# Design review: a nanobody against a bacterial NADPH-dependent FMN reductase-like domain-containing protein

Target sequence: MKRRYSMKLEKFLEEISPLISDKDTLAVNASPREAGNCRKMTALINKDIAGSSAVNLKDFDIKPCLGCLSCVAGHCLQKDDFGKLIKLIQDRRVLIIISPVFFTSIPAQLKALIDRCQVYWTNKLKPVRHCDGYFVLIGEQSKDYLDCASRPVKACFNTLGITHKGSYYILNNEIA

Starting nanobody, numbered sequentially along the chain: EVQLVESGGGLVQAGGSLRLSCVASGIIVSDYILAWYRQPPGNERDWVATIKGDKLYYADSVKGRFTVSRDNAKNTLYLQMNSLEPEDTATYYCWDLYYYIWGQGTLVTVSS

The predicted pose of the binder on its target:
């Protein structure tokens, strides 16, 4: 296979559009930024989705996992927005996570969400069914960041019961 | 629609007993991991007990005094509270791991 680390925006939109059109899709923007290319990409994807089915992860108060192991006893001590976000995901047929590259990987806010899924992993409980998952990474350089950044996202999808269907890397200059 | 509805709270004298109920709809209690939490007045919510299949887990503060059980025919989770103490005064909540949802709570007041 040719070593292509990034995809042209037009090709990406051609590939993703039929996969999300007429589907009950949730787009999750994982960027902590108030503005930028992750928000622009979210808007581009969302125009092919019926209704407003997009959220910004920064708007959810989701604290990092404490590592306390309370999940062995089937519970989590944290009282925040984690459950609210899980509930939004559970009824969807498609989940798309859009993320910038932060230090060769995903931002801490997205990793915090992923780590909080430990309670589902520990109890062998998959809270989501019949959902296809996509990951869209946006960055500055044509490097193989997608492999590194996608691994925790794929693990999160598997833990939640979401079928990973594709991962895509788009350069910032394709969106601007 | 998934709902958890707690009941059975009230005023009870120290040393007394009370049984709380959590009626579930939209989930089958025998198939799910369910827990009781409590929130003392002016304090944060604390874990009390969990039922996970045939396994029962209890916070140290309630071991030997509280018992979790279920009635599958009524799709109901119970919390039997014996030897109640004033520090057990709290709003008690039922919680479900799968949907990560809470009931509305039921108030238990233990007077000295």
């Amino acid at each position: 296979m040719k070593r292509r680390y990034s995809m042209k925006l037009e090709k990406f939109l051609e590939e993703i559009s039929p996969l999300i059109s007429d589907k009950d899709t949730l787009a999750v923007n994982a960027s902590p930024r108030e503005a930028g290319n992750c928000r622009k990409m979210t808007a581009l994807i969302n125009k092919d989705i019926a209704g407003s089915s997009a959220v910004n992860l920064k708007d959810f108060d989701i604290k990092p996992c404490l590592g306390c192991l309370s999940c062995v006893a089937g519970h989590c001590l944290q009282k925040d927005d984690f459950g609210k976000l899980i509930k939004l995901i559970q009824d969807r047929r498609v989940l798309i996570i859009i993320s910038p590259v932060f230090f060769t990987s995903i931002p801490a806010q997205l990793k915090a969400l992923i780590d909080r899924c430990q309670v589902y992993w520990t109890n062998k409980l998959k809270p989501v069914r019949h959902c296809d998952g996509y990951f869209v990474l946006i960055g500055e350089q044509s490097k193989d960041y997608l492999d590194c950044a996608s691994r925790p996202v794929k693990a999160c999808f598997n833990t939640l019961g979401i079928t990973h269907k594709g991962s895509y890397y788009i350069l910032n200059n394709e969106i601007a | 629609e998934v709902q958890l509805v707690e009941s059975g709270g009230g005023l009870v004298q120290a040393g007394g007993s009370l049984r709380l109920s959590c009626v579930a709809s939209g989930i089958i209690v025998s198939d799910y991991i369910l827990a009781w939490y409590r929130q003392p007045p002016g304090n944060e919510r604390d874990w009390v007990a969990t039922i996970k299949g045939d396994k029962l887990y209890y916070a140290d503060s309630v071991k030997g005094r509280f018992t979790v059980s279920r009635d599958n025919a009524k799709n109901t989770l119970y919390l039997q509270m014996n030897s109640l103490e004033p520090e057990d005064t709290a709003t008690y909540y039922c919680w479900d791991l799968y949907y990560y949802i809470w009931g509305q709570g039921t108030l238990v007041t233990v007077s000295s």

Every structure and binding outcome here is computed rather than measured.

## Mutant 1: Y98F, Y100T, I101W

In the binder's CDR3, Y98 rests on target L125 and P127 and makes a backbone hydrogen bond to Q90. Binder Y100 lies against target F82 and G83, while I101 has no steady partner.

With these replacements, predicted binding suffers badly. No reliable pose emerges, so contacts cannot explain the loss. The starting nanobody remains the working design.

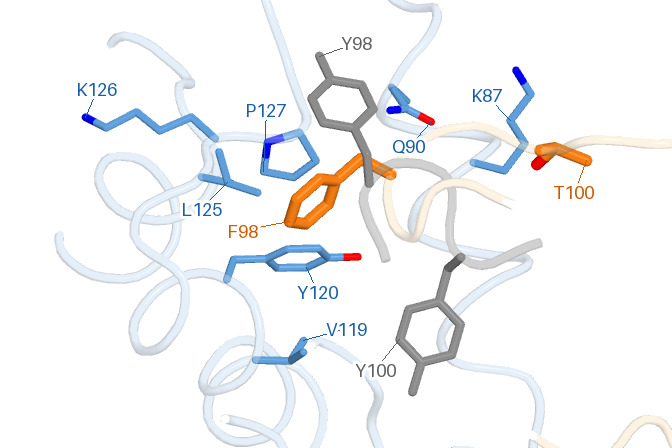
Y98F and Y100T near target K87, Q90, L125 and P127, with old side chains gray, new ones orange and target residues blue. Throughout, dashed lines are the polar contacts of just the one model drawn; the text goes by what most predictions agree on, which may be fewer bonds.

## Mutant 2: I33V, Y98K, Y99W

Binder I33, in CDR1, touches target N123. Y98 lies on the target's L125 and P127, and Y99 only grazes target Q90.

Introduced together, the replacements are a predicted improvement and enter the working design. V33 meets target L125, and K98 lies along target L125 and K126. W99 reaches target P127 and R129, with backbone hydrogen bonds to K87 and Q90. Framework D46 gains a salt bridge to target K79, though some packing on H75 and K79 goes. The larger ring at 99 may anchor CDR3, but its share is not isolated here.

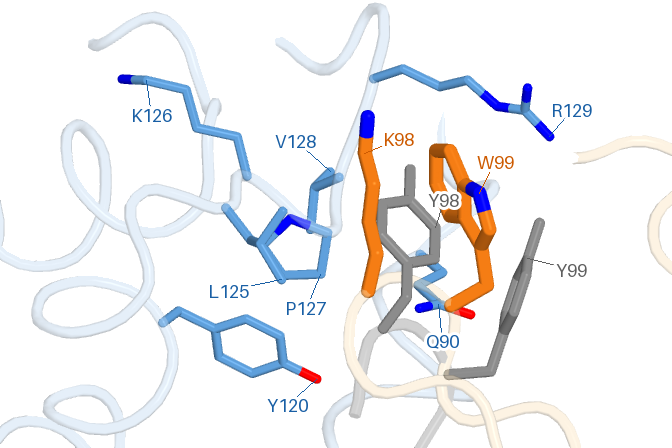
Y98K and Y99W beside target Q90, L125, K126, P127 and R129.

## Mutant 3: L97F, K98E, W99E

Binder L97, in CDR3, nestles among target G74, V119, Y120, N123 and L125. K98 and W99 cover the target loop from L125 to R129.

This mutant should bind far less avidly than the working design. Its placement is uncertain; crowding at 97 and the loss of the tryptophan are both plausible causes.

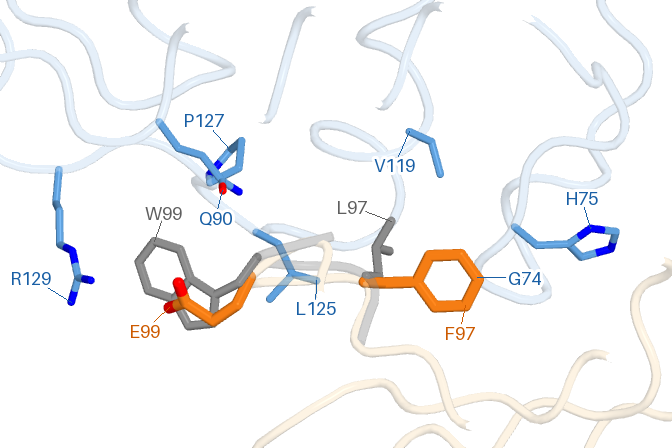
L97F and W99E, laid onto the working design's pose, near target G74, Q90, V119 and R129.

## Mutant 4: I28T, Y32R, D54N, I101L

Binder I28 and Y32 in CDR1 and D54 in CDR2 have no steady target contact, and I101 only brushes target K87.

Against the working design, the predicted advantage goes to the mutant, and all four replacements carry forward. None of the new residues holds a steady contact, and binder K98 loses its backbone hydrogen bond to target Q90, so the contacts do not explain the gain.

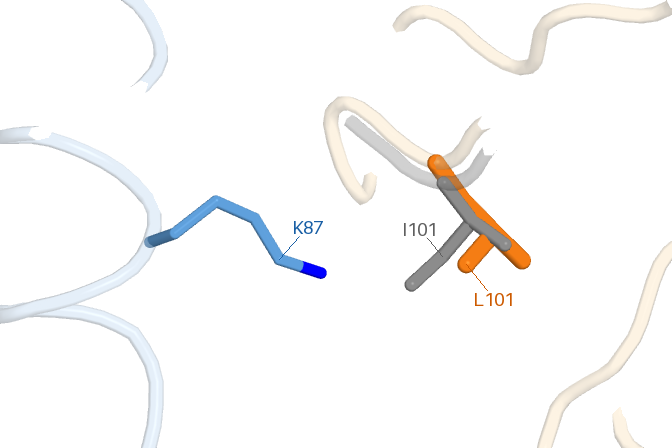
I101L near target K87.

## Mutant 5: L97M

Binder L97 sits among target G74, V119, Y120, N123 and L125, its backbone hydrogen-bonded to Y120.

The mutant is predicted to underperform the working design by a wide margin. Methionine keeps the other neighbors but loses both interactions with target Y120, and binder W99 loses its backbone bond to target K87. Branched leucine probably fits this site better than a flexible, unbranched chain.

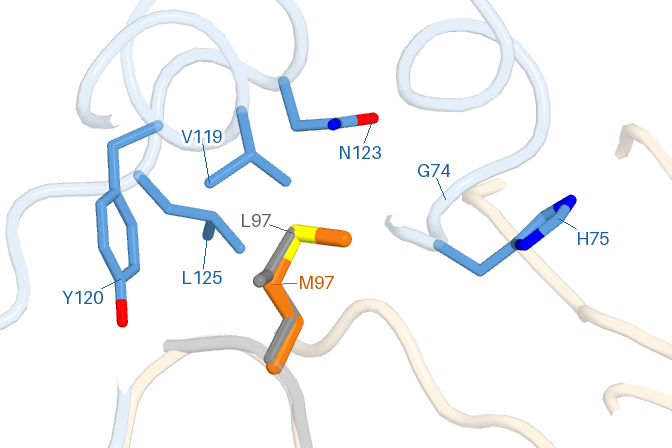
L97M among target G74, V119, Y120, N123 and L125.

## Mutant 6: Y100W

In the working design, binder Y100 rests against G83 and K87 on a target helix.

With Y100W, predicted binding improves, and the replacement is kept. Tryptophan retains those contacts and adds target F82 and Y120. Glycine leaves room on the helix surface, and the broader indole likely spans it to reach both aromatic residues.

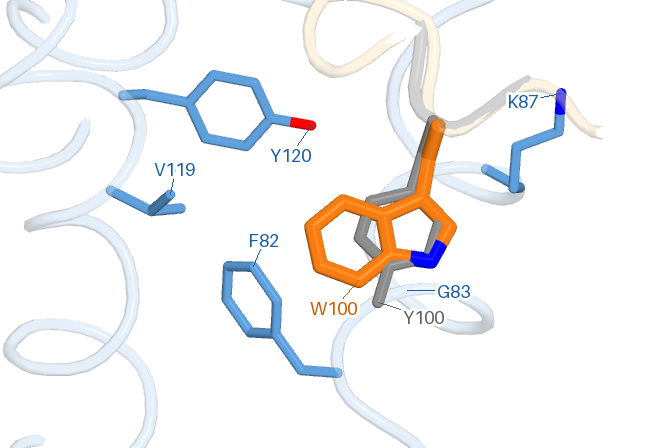
Y100W with target F82, G83, K87 and Y120.

## Mutant 7: T50A, L97Y, W99Y, W100A

Binder T50, in CDR2, touches target A73 and hydrogen-bonds to its backbone. L97 and W100 both meet target Y120, while W99 lies on target Q90 and R129.

This set is a major setback for modelled binding and yields no dependable pose. The alanines remove a hydroxyl and a large ring, and tyrosine may crowd position 97, but the effects cannot be separated.

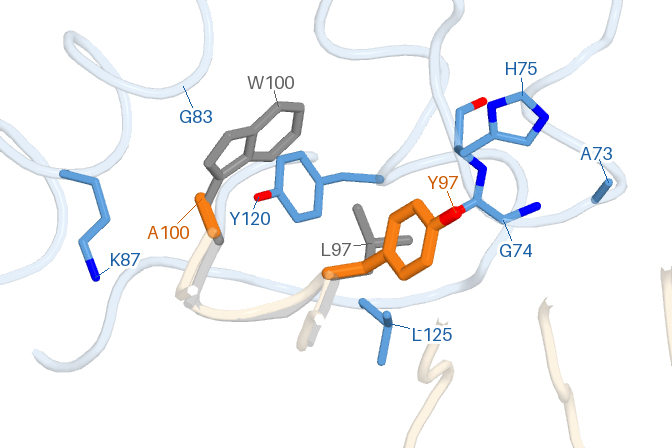
L97Y and W100A, overlaid on the working design's pose, near target G74, G83, K87 and Y120.

## Mutant 8: Y57F

Binder Y57, in CDR2, leans on target A73.

The mutant should bind about as avidly as the working design, which keeps Y57. Phenylalanine makes the same contact, suggesting that the hydroxyl contributes little.

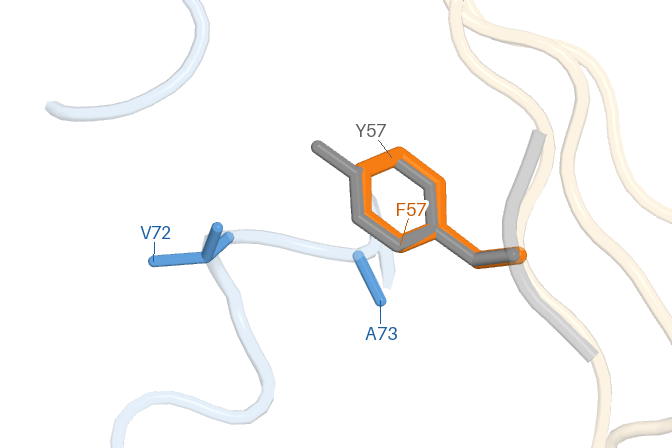
Y57F beside target V72 and A73.

## Mutant 9: K98E, W99K, W100L, L101I

Binder K98 touches target L125 and K126, W99 covers target Q90 and R129, and W100 spans target F82, G83, K87 and Y120. L101 skims target K87.

The predicted advantage lies heavily with the working design. K99 preserves the backbone hydrogen bonds but not the packing, L100 reaches only target I86, and E98 lets go of target K126. Binder L97 also loses its bond to target Y120. Reduced aromatic coverage is a likely contributor.

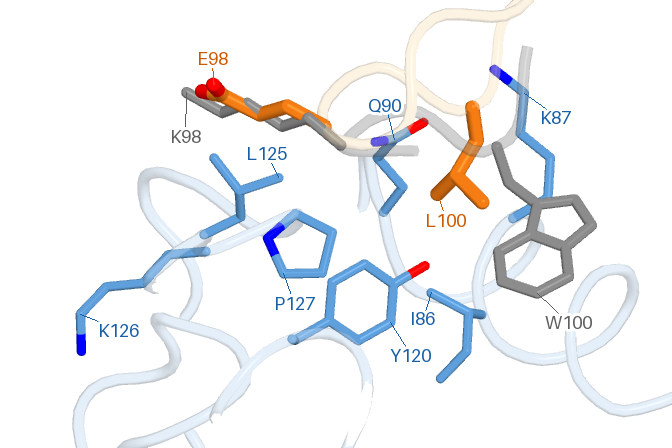
W100L and K98E near target I86, K87, Y120, L125 and K126.

## Mutant 10: V33Q, K52R, K98N, L101P

Binder V33 contacts target G74 and L125, and K52, in CDR2, hydrogen-bonds to target N123 and the V72 backbone. K98 meets target L125 and K126, while L101 hardly reaches target K87.

In the predictions, this set falls far short of the working design. No trustworthy complex results. Proline may distort the CDR3 backbone, and glutamine may suit the nonpolar contacts at 33 poorly.

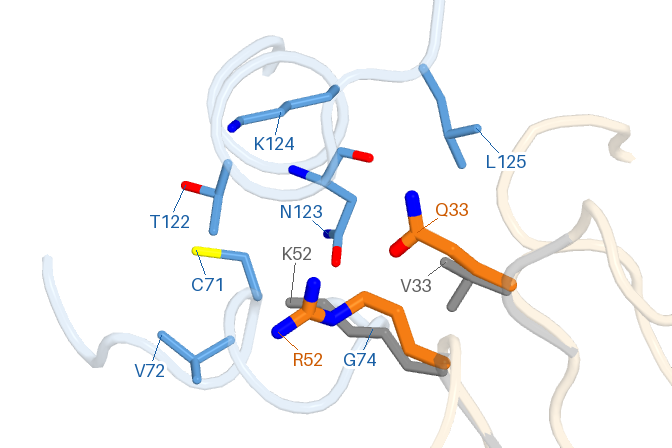
K52R and V33Q, placed on the working design's pose, near target V72, G74, N123 and L125.

## Mutant 11: Y57R, L97Q, L101I

Binder Y57 touches target A73, L97 occupies the site around target V119 and Y120, and L101 grazes target K87.

With these replacements, expected binding suffers severely, and the pose is unresolved. A polar amide in leucine's largely nonpolar surroundings is one suspect, although arginine at 57 could also matter.

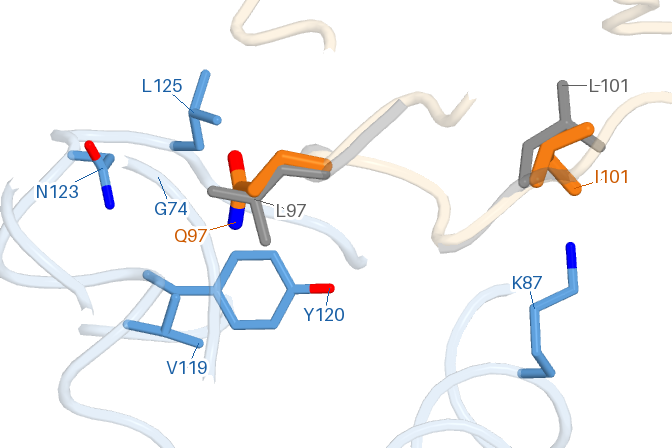
L97Q and L101I, superposed on the working design's pose, near target K87, V119, Y120 and L125.

## Mutant 12: V33R, Y57F, K98E, L101I

Binder V33 and K98 share target L125, and touch G74 and K126 respectively. Y57 rests on target A73, and L101 brushes target K87.

Together these are a large predicted setback, with no convincing placement on the target. Since Y57F alone is about neutral, suspicion falls mainly on the bulky charge at 33 and the charge reversal at 98.

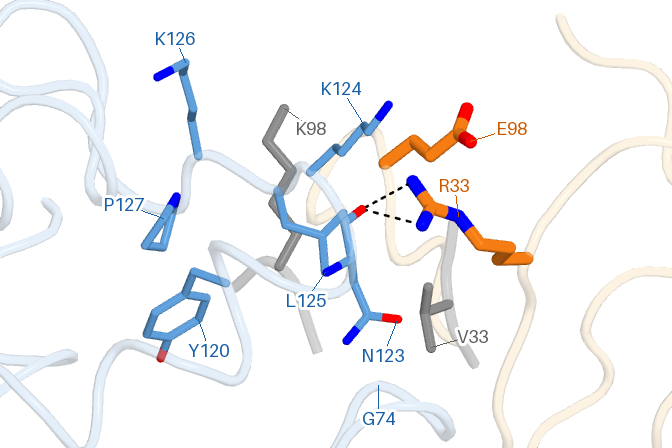
V33R and K98E near target G74, N123, L125 and K126.

## Mutant 13: V33I, K98Y, W99Y, W100Y

These replacements restore starting residues. Binder V33 and K98 currently meet target L125, while the tryptophans cover target F82, G83, K87, Q90, Y120 and R129.

The mutant should bind much less avidly than the working design. Y98 adds hydrogen bonds to target Q90, Y120 and P127, but Y99 keeps only its packing on target Q90, and Y100 only target F82 and G83. The new bonds apparently cannot offset these losses.

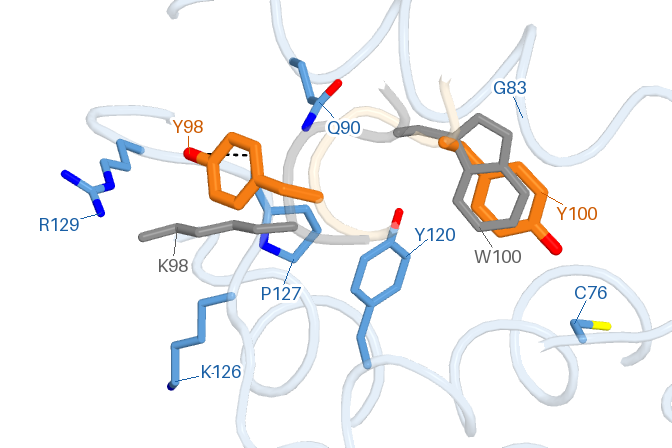
K98Y and W100Y with target G83, Q90, Y120 and P127.

## Mutant 14: R32Y, V33I, W99Y, W100Y

This reversion leaves binder K98 in place. R32 has no steady partner, V33 touches target G74 and L125, and the tryptophans lie along the target helix bearing K87 and Q90.

The computed comparison strongly favors the working design. I33 trades target G74 for N123, and the tyrosines again lose target K87, Y120 and R129. The repeated pattern points toward the smaller rings, though both reversions also include V33I.

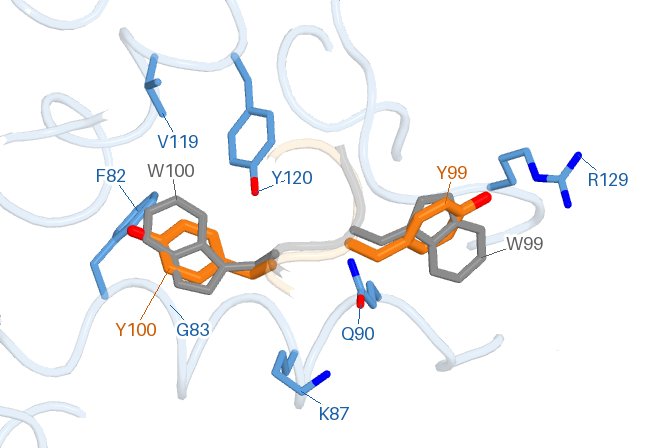
W100Y and W99Y against target F82, K87, Q90, Y120 and R129.

## Mutant 15: W99D

Binder W99 lies across target Q90 and R129, with backbone hydrogen bonds to K87 and Q90.

This single replacement is predicted to underperform the working design greatly. Aspartate still hydrogen-bonds to target K87 and Q90, but loses the packing and forms no salt bridge with R129. Binder L97, K98 and W100 also shed contacts, suggesting that the indole helps seat the whole loop.

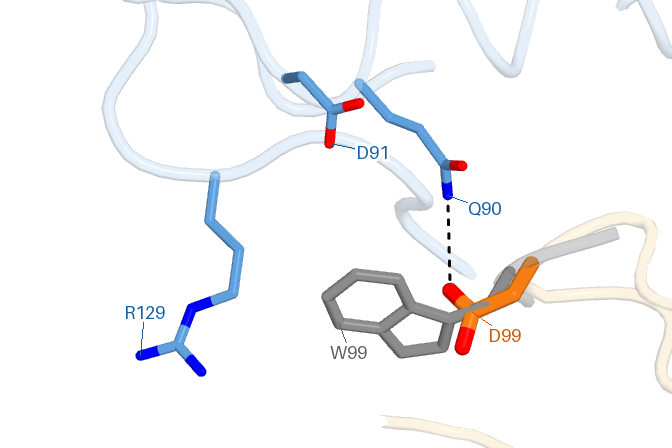
W99D near target Q90, D91 and R129.

## Mutant 16: K52I, L97K, W100E, L101Y

Binder K52 hydrogen-bonds to target V72 and N123. L97 and W100 cover the target surface around F82, V119 and Y120, and L101 skims target K87.

Predicted binding suffers sharply, and no pose can be trusted. Isoleucine cannot make lysine's side-chain hydrogen bonds, and charges at 97 and 100 are probably costly to bury.

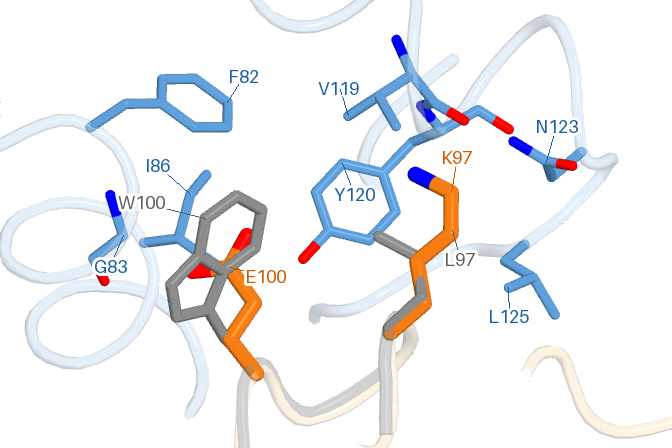
L97K and W100E, laid onto the working design's pose, near target F82, G83, V119 and Y120.

## Mutant 17: Y57Q, L97M, L101I

Binder Y57 touches target A73, L97 sits against target Y120 and its neighbors, and L101 lightly meets target K87.

Introduced together, these are a large setback for predicted binding. Q57 still touches target A73, but binder K52 loses its bond to target V72. M97 keeps the backbone bond to target Y120 this time, yet again fails to pack against it. That shared loss suggests side-chain fit matters in both methionine mutants.

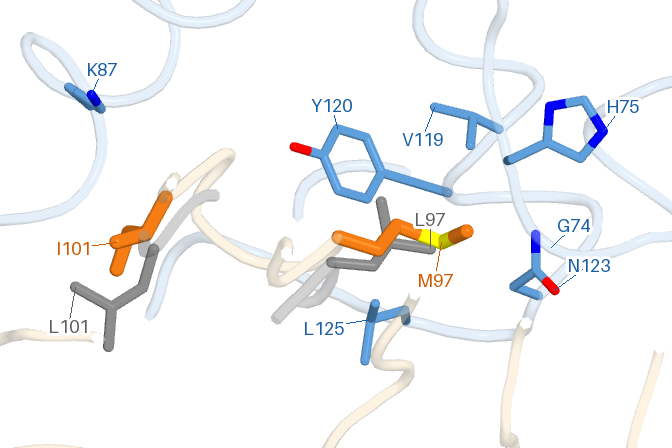
L97M and L101I near target G74, K87, V119 and Y120.

## The final design and what the target wants

The best design is mutant 6, predicted to bind far better than the start, with a confidently modelled interface. It carries I28T, Y32R, I33V, D54N, Y98K, Y99W, Y100W and I101L.

Final sequence: EVQLVESGGGLVQAGGSLRLSCVASGITVSDRVLAWYRQPPGNERDWVATIKGNKLYYADSVKGRFTVSRDNAKNTLYLQMNSLEPEDTATYYCWDLKWWLWGQGTLVTVSS

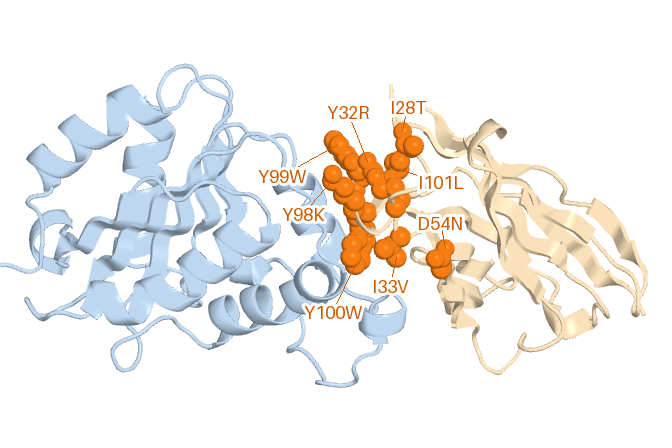
The final complex, with the target pale blue, the binder pale orange and side chains that differ from the start as orange spheres.

The predictions favor a closely fitted, largely nonpolar CDR3. Single replacements support leucine at 97 against target V119, Y120 and L125, tryptophan at 99 over target Q90 and R129, and tryptophan at 100 across target F82, G83, K87 and Y120.

Around that core, the favored design has a small nonpolar V33, K98 along target L125 and K126, and hydrogen bond donors at 50 and 52, all tested only in combinations. Position 57 accepts tyrosine or phenylalanine. Framework D46 pairs with target K79, and W47 covers target A73 and H75, though neither is varied.

The predictions argue against methionine at 97 and aspartate at 99. Less directly, they disfavor aromatic or polar residues at 97, smaller or charged residues in place of either tryptophan, and long polar side chains at 33. In these models, keeping or adding hydrogen bonds does not make up for lost CDR3 packing.